# Minibinder design against a Sphingobacteriaceae response regulator

A phenylalanine on a helix of the target, a Sphingobacteriaceae response regulator, anchored a hydrophobic patch bordered by acidic residues. A 66-residue minibinder was modelled against this site.

Target sequence: MAKRILILDDDKDILYFCSIISEELGLEVETSNTTEDIVSQVQAKSPDIILLDNWMPGPGGLKSIALLKGDVRFKHIPIIFFSANNDFDKIAQNSQADVYLKKPFDVTELEQVILKQLNL

Starting binder: MLRFEREGDRSVFEVELKSGRVFVFSFAAGDGLEEAEADLRELEADDDPEVRRWARRIRKFHARLQ

Backbone model:
């Protein structure tokens, strides 16, 4: 019944704070600090939405989006893409992510995006 | 408005009230709340329920770092 979010970021403080926000929205939370084996992680964790940072160990955010959107099992899962680099915003907008958010972020904006993507 | 940002090894929260007053909280791992406590109590007593909610989130974050 509760929706599940998978949060991928190698910054533990971002994982903590985004987990707090997500839990207050009533979501079950899974976290990961790496994009290694991202398709296997998604299969194992069965998330309804993914919050994904670009700068991470493994193939990274952009390649991870392409892998997931190219997989018929998982291409339907909404992906929110975090980016800290203003120049990178144009590159992130050319990715297959469903939503793009900048760091630093407005907490209300993050909440609204999660709820909209989950139709809640 | 509540904003969250990472600055090196510190987590920084900025709270801006509708009055224009700004509160800034900065925590590294292991930091206590000592200097932030009075400001957090003020925000937790704010008339705006969203401001009270923001203050509780900052407090929860700090507790999770411990």
């Amino acid at each position: 019944m509760a929706k599940r979010i998978l949060i991928l970021d190698d910054d533990k403080d971002i994982l903590y704070f985004c987990s707090i926000i997500s839990e207050e929205l009533g979501l079950e939370v899974e976290t990961s600090n790496t994009t290694e084996d991202i398709v296997s992680q998604v299969q194992a964790k069965s998330p309804d939405i993914i919050l994904l940072d670009n700068w991470m160990p493994g193939p990274g955010g952009l390649k991870s989006i392409a892998l997931l959107k190219g997989d018929v099992r998982f291409k339907h899962i909404p992906i929110i893409f975090f980016s800290a680099n203003n120049d990178f915003d144009k590159i992130a907008q050319n990715s297959q992510a469903d939503v793009y958010l900048k760091k630093p972020f407005d907490v209300t904006e993050l909440e609204q995006v999660i709820l909209k993507q989950l139709n809640l | 408005m509540l904003r969250f940002e990472r600055e090196g090894d510190r987590s920084v929260f900025e709270v801006e009230l509708k009055s224009g007053r700004v509160f800034v909280f900065s925590f590294a791992a292991g930091d206590g709340l000592e200097e932030a406590e009075a400001d957090l109590r003020e925000l937790e007593a704010d008339d705006d329920p969203e401001v009270r909610r923001w203050a509780r989130r900052i407090r929860k974050f700090h507790a999770r770092l411990q």

The binder's first strand formed backbone hydrogen bonds with target Phe105 and Val107, while its second helix lay across target Tyr16, Phe17 and Ile20. All structures and binding outcomes were computed, not measured. Each candidate was made from, and compared with, the best design so far, called the parent sequence.

Candidate 1. L2F was predicted to be harmless but no improvement, and was not kept. On the first strand, phenylalanine preserved leucine's packing and backbone hydrogen bond with target Val107 and also reached target Phe17. Elsewhere, binder Arg57 gained contact with target Ile21, while binder Arg3 left target Pro104.

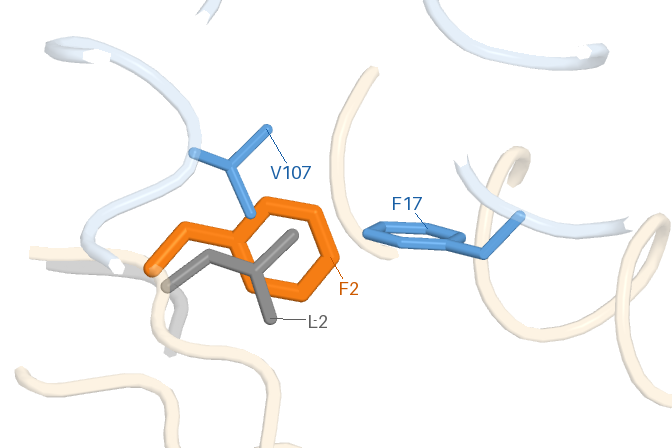
L2F, with the old side chain in gray, the new one in orange, and target Phe17 and Val107 in blue. In every panel, a dashed line is a polar contact in that particular model; only those that persist from model to model count as bonds in the text.

Candidate 2. S11A came out behind in the prediction. Ser11, on the binder's second strand, had hydrogen-bonded to target Asp13, whereas alanine could only rest against it. A small polar side chain may suit this spot beside a carboxylate better than a methyl group does.

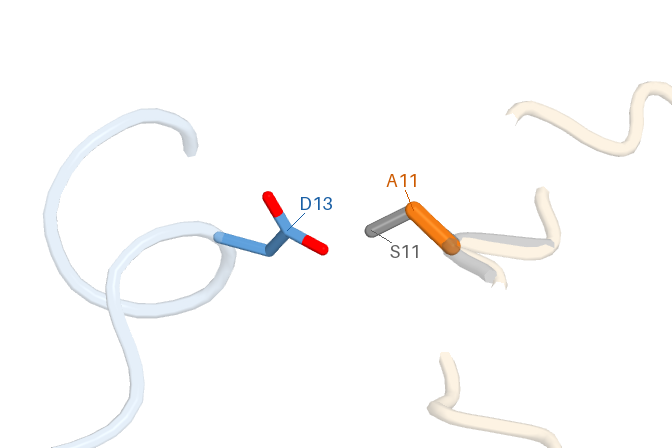
S11A beside target Asp13.

Candidate 3. R64K left predicted binding about the same, and the parent sequence stood. Lysine on the second helix still lay against target Tyr16 and Ile20 but lacked arginine's salt bridge to target Glu23, suggesting that this charge pair contributed little.

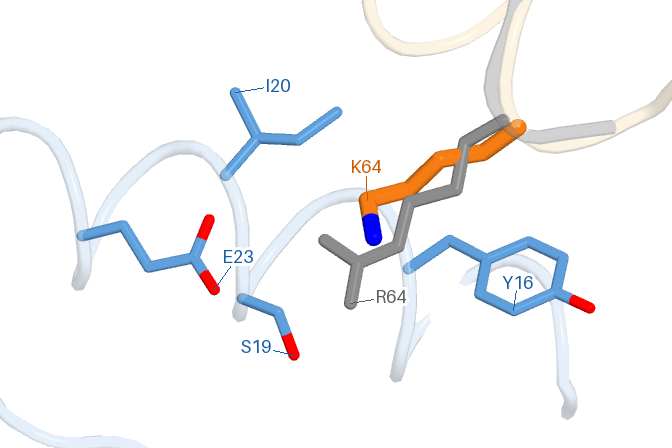
R64K with target Tyr16, Ser19, Ile20 and Glu23.

Candidate 4. K60L came out level by the score and was set aside. Leucine kept this second-helix position in contact with target Ile20 while giving up the salt bridge to target Glu24. That bridge also appeared dispensable, as surface charge pairs competing with water often are.

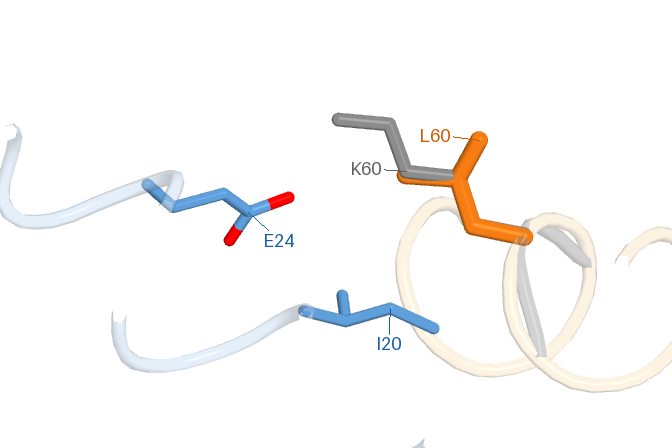
K60L near target Ile20 and Glu24.

Candidate 5. F13Y gave a poorer predicted binder. On the second strand, binder Phe13 had touched target Phe17, but tyrosine instead hydrogen-bonded to target Asp13. Despite some new packing elsewhere, the first strand lost its backbone hydrogen bonds to target Phe105 and Val107. Accommodating the hydroxyl may have disturbed that pairing.

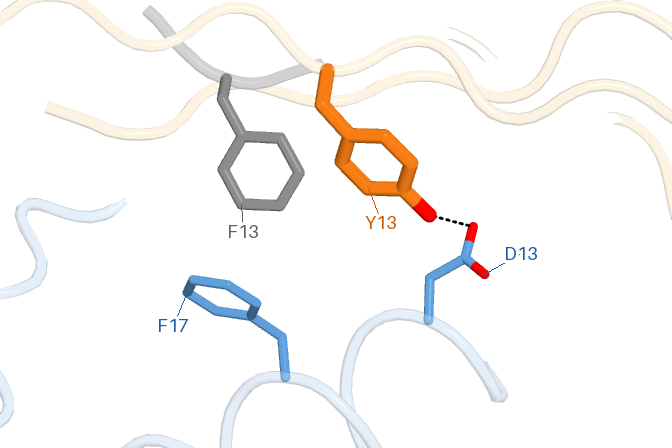
F13Y with target Asp13 and Phe17.

Candidate 6. S11Y was expected to hurt binding. Tyrosine retained a hydrogen bond to target Asp13 and added packing against it, yet the first strand again lost its backbone bonds to target Phe105 and Val107. The ring was probably too bulky for the original arrangement.

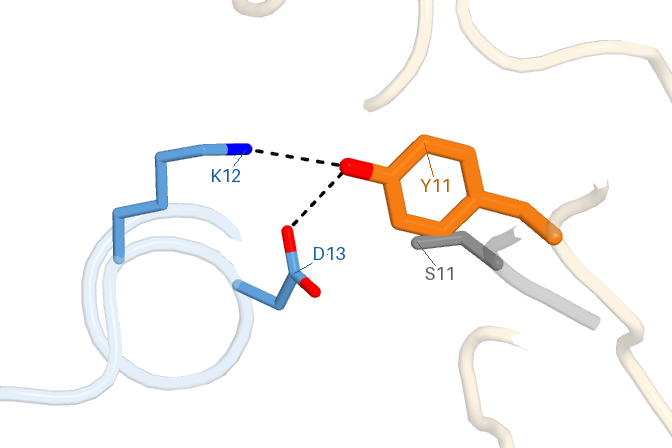
S11Y near target Lys12 and Asp13, with the old binder laid onto the new pose.

Candidate 7. R6Q was inferior by the score. Arg6, on the binder's first strand, had formed salt bridges with target Asp11 and Asp13. Glutamine still touched these residues and target Ile14, and hydrogen-bonded to Asp11, but a neutral amide presumably complemented the acidic pair less well.

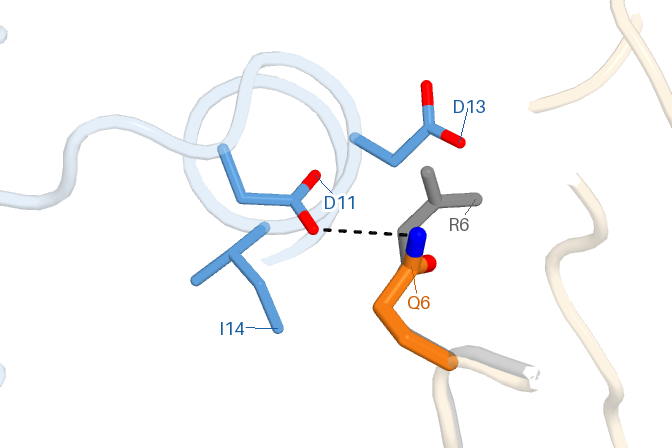
R6Q with target Asp11, Asp13 and Ile14.

Candidate 8. K60E made little difference to the prediction and was not adopted. Glutamate stayed against target Ile20 but put a negative charge near target Glu23 and Glu24. Binder Arg56 took over the salt bridge to Glu24, which may have offset the repulsion.

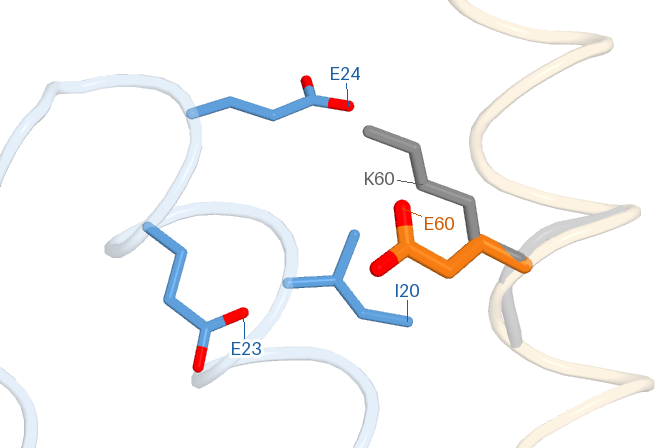
K60E beside target Ile20, Glu23 and Glu24.

Candidate 9. R3M+F61W came out ahead in the prediction and became the parent sequence. On the first strand, methionine extended arginine's contact with target Pro104 to Phe105 and Asp106. On the second helix, tryptophan kept phenylalanine's packing against target Asp13, Tyr16 and Phe17 and added a hydrogen bond to the Asp13 backbone, something a phenyl ring cannot donate. Binder Arg53 also gained a salt bridge to target Glu24. Either swap, or both, could have supplied the benefit.

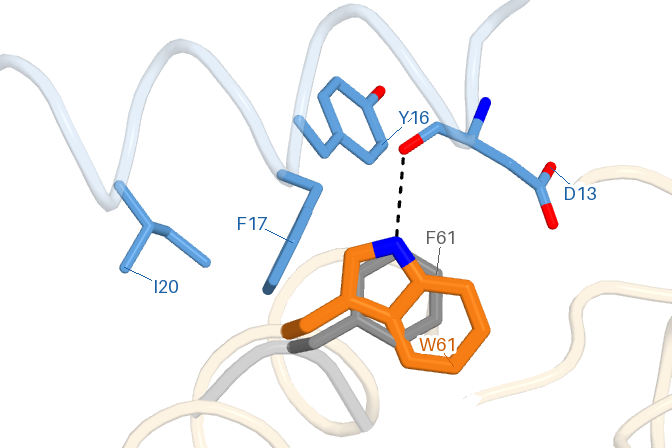
F61W among target Asp13, Tyr16, Phe17 and Ile20.

Candidate 10. L65A was predicted to be neutral, so the parent sequence kept leucine. Near the end of the second helix, leucine had touched target Lys12, Asp13 and Tyr16, while alanine reached only Tyr16. Binder Ser11 also lost its hydrogen bond to target Asp13, so that bond alone seemed an incomplete explanation for the S11A result.

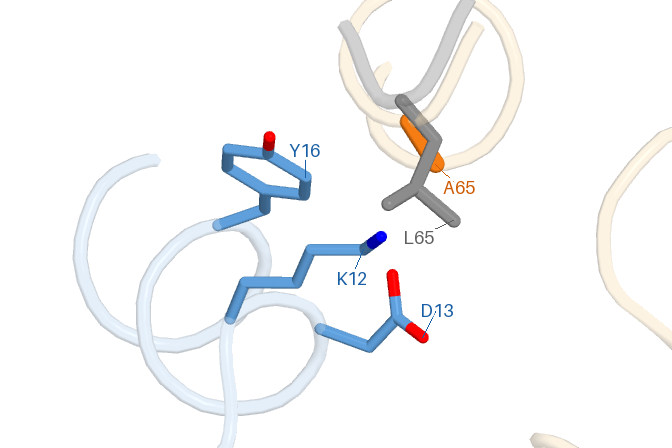
L65A with target Lys12, Asp13 and Tyr16.

Candidate 11. R6F+F13L was predicted to be harmful. Phenylalanine at binder position 6 abandoned target Asp11, Asp13 and Ile14 for target Lys103, while leucine at position 13 still met target Phe17. Losing the arginine's salt bridges was a plausible cause, in line with R6Q, although the smaller leucine may have contributed.

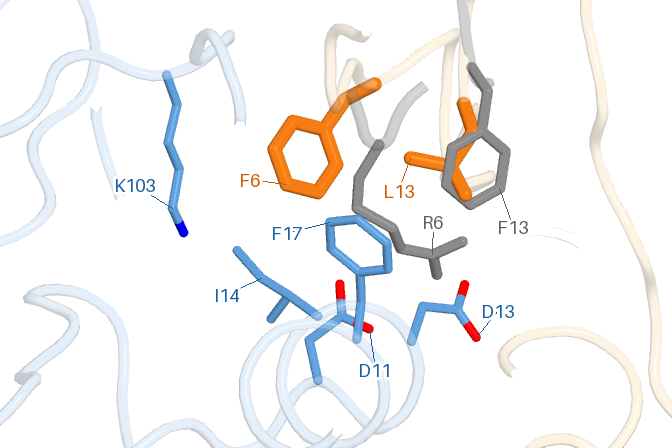
R6F+F13L with target Asp11, Asp13, Ile14, Phe17 and Lys103.

Candidate 12. R53Y produced a far poorer predicted binder. Arg53, on the binder's second helix, had paired with target Glu24 and Glu111. With tyrosine there, the binder could not be placed reliably, so no new contacts could be read. Positive charge facing these glutamates may have helped hold the helix in position.

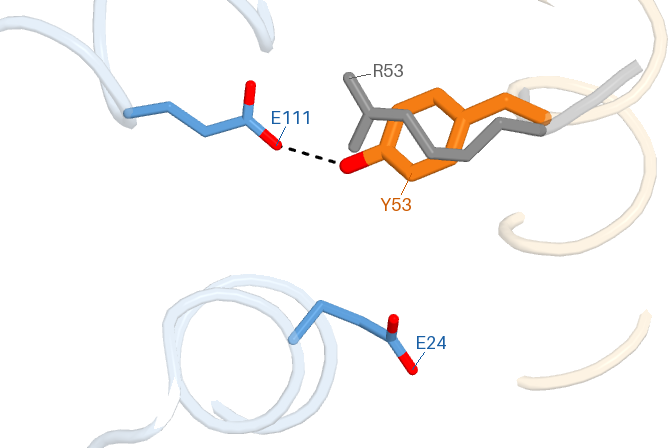
R53Y with target Glu24 and Glu111.

Candidate 13. K60A+R64L fell far behind in the prediction. Binder Ala60 only grazed target Ile20, although Leu64 kept contact with target Tyr16 and Ile20. The salt bridges from these positions to target Glu24 and Glu23 disappeared, as did the one between binder Arg53 and Glu24. Each position had tolerated a different swap alone, so the combined loss of charge and packing may have been too much, but neither swap was isolated.

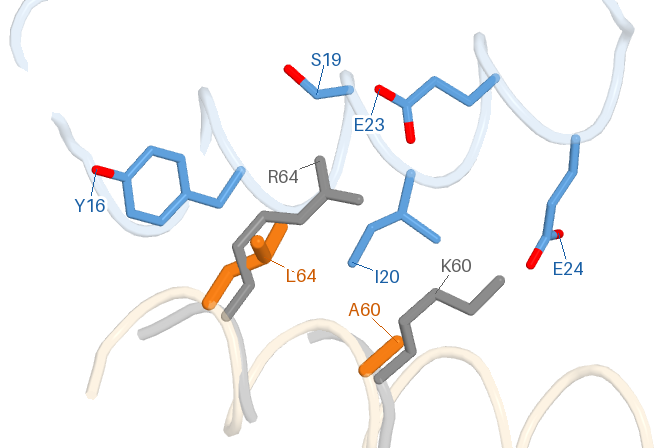
K60A+R64L facing target Tyr16, Ser19, Ile20, Glu23 and Glu24.

Candidate 14. R6K+R64H was far inferior by the score. Binder Lys6 reproduced arginine's contacts, including the salt bridges to target Asp11 and Asp13. The shorter, largely neutral His64 kept target Tyr16 but lost Ile20 and Glu23, and binder Leu65 came away from target Asp13 and Tyr16. These losses pointed toward the helix end, without ruling out a cost from the lysine.

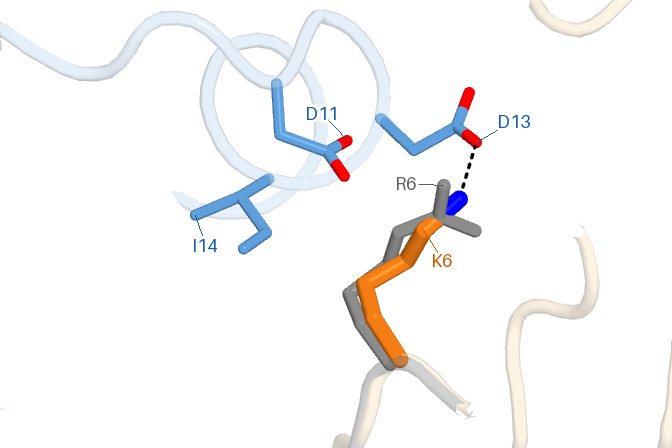
R6K beside target Asp11, Asp13 and Ile14.

Candidate 15. R57L was expected to help binding and was carried into the parent sequence. Leucine on the second helix remained against target Glu24 but gave up arginine's salt bridges to target Glu24 and Glu111. No new contact explained the gain. Possibly a nonpolar side chain was easier to bury at the edge of the hydrophobic patch.

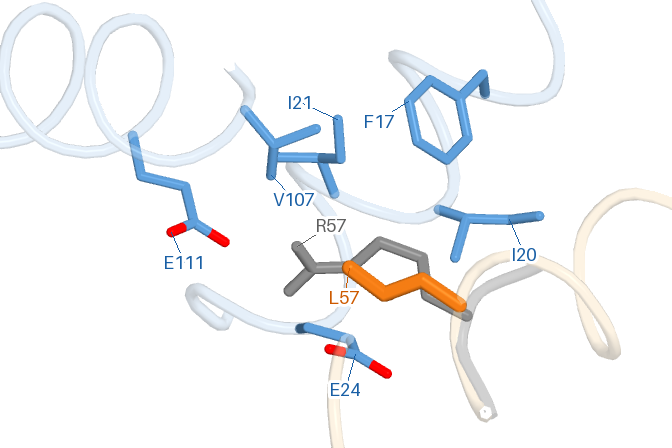
R57L with target Phe17, Ile20, Ile21, Glu24, Val107 and Glu111.

Candidate 16. L65A, made on the parent sequence containing Leu57, was superior by the score and was kept. As before, alanine held target Tyr16 and released Lys12 and Asp13, and binder Ser11 lost its hydrogen bond. Binder Phe4 also left target Asp13. These losses did not account for the improvement, but the contrast with candidate 10 suggested that a swap's effect can depend on the surrounding sequence.

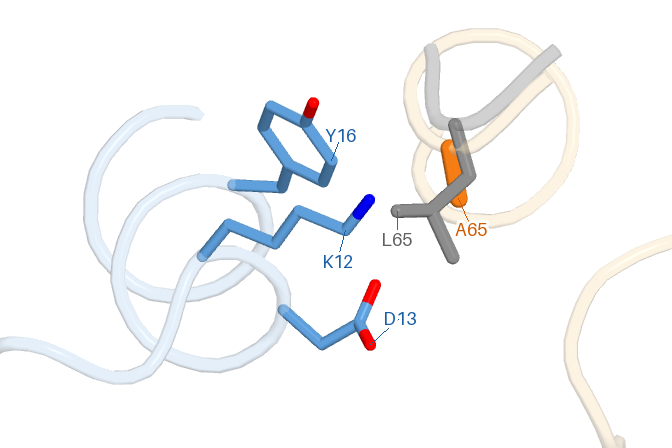
L65A near target Lys12, Asp13 and Tyr16.

The best design was candidate 16, carrying R3M+R57L+F61W+L65A. It was a far better predicted binder than the start, and its interface was modelled with confidence, although binder Glu50 sat near the like-charged target Glu111.

Final binder: MLMFEREGDRSVFEVELKSGRVFVFSFAAGDGLEEAEADLRELEADDDPEVRRWARLIRKWHARAQ

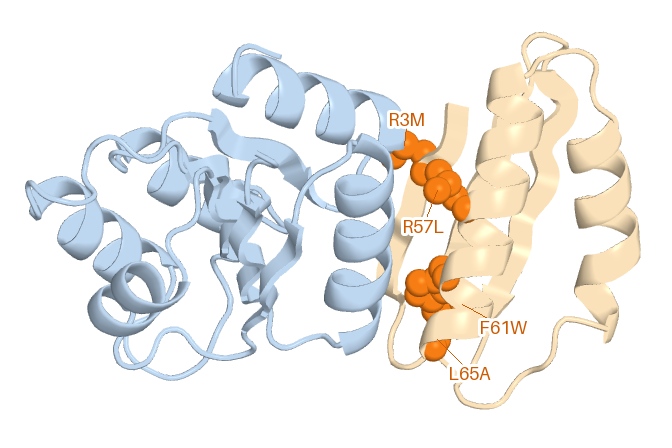
The whole final complex, with the target in pale blue, the binder in pale orange and the side chains changed from the start as orange spheres.

The predictions favored a binder whose Leu2 and Phe4 paired through the backbone with target Val107 and Phe105, and whose Phe4, Phe13 and Trp61 gathered aromatic rings around target Phe17. Trp61 and Met3 were favored as a pair. Positive charge appeared most useful at binder position 6, facing target Asp11 and Asp13, and at position 53, facing target Glu111. Binder position 57 did better with leucine than arginine, and in that setting position 65 preferred a small alanine.

Binder positions 60 and 64 seemed to need side chains long enough to reach target Ile20, with a positive charge on at least one. The changes to avoid, by these predictions, were tyrosine at binder positions 11, 13 or 53, alanine at 11, a neutral residue at 6, and shortening and neutralizing 60 and 64 together.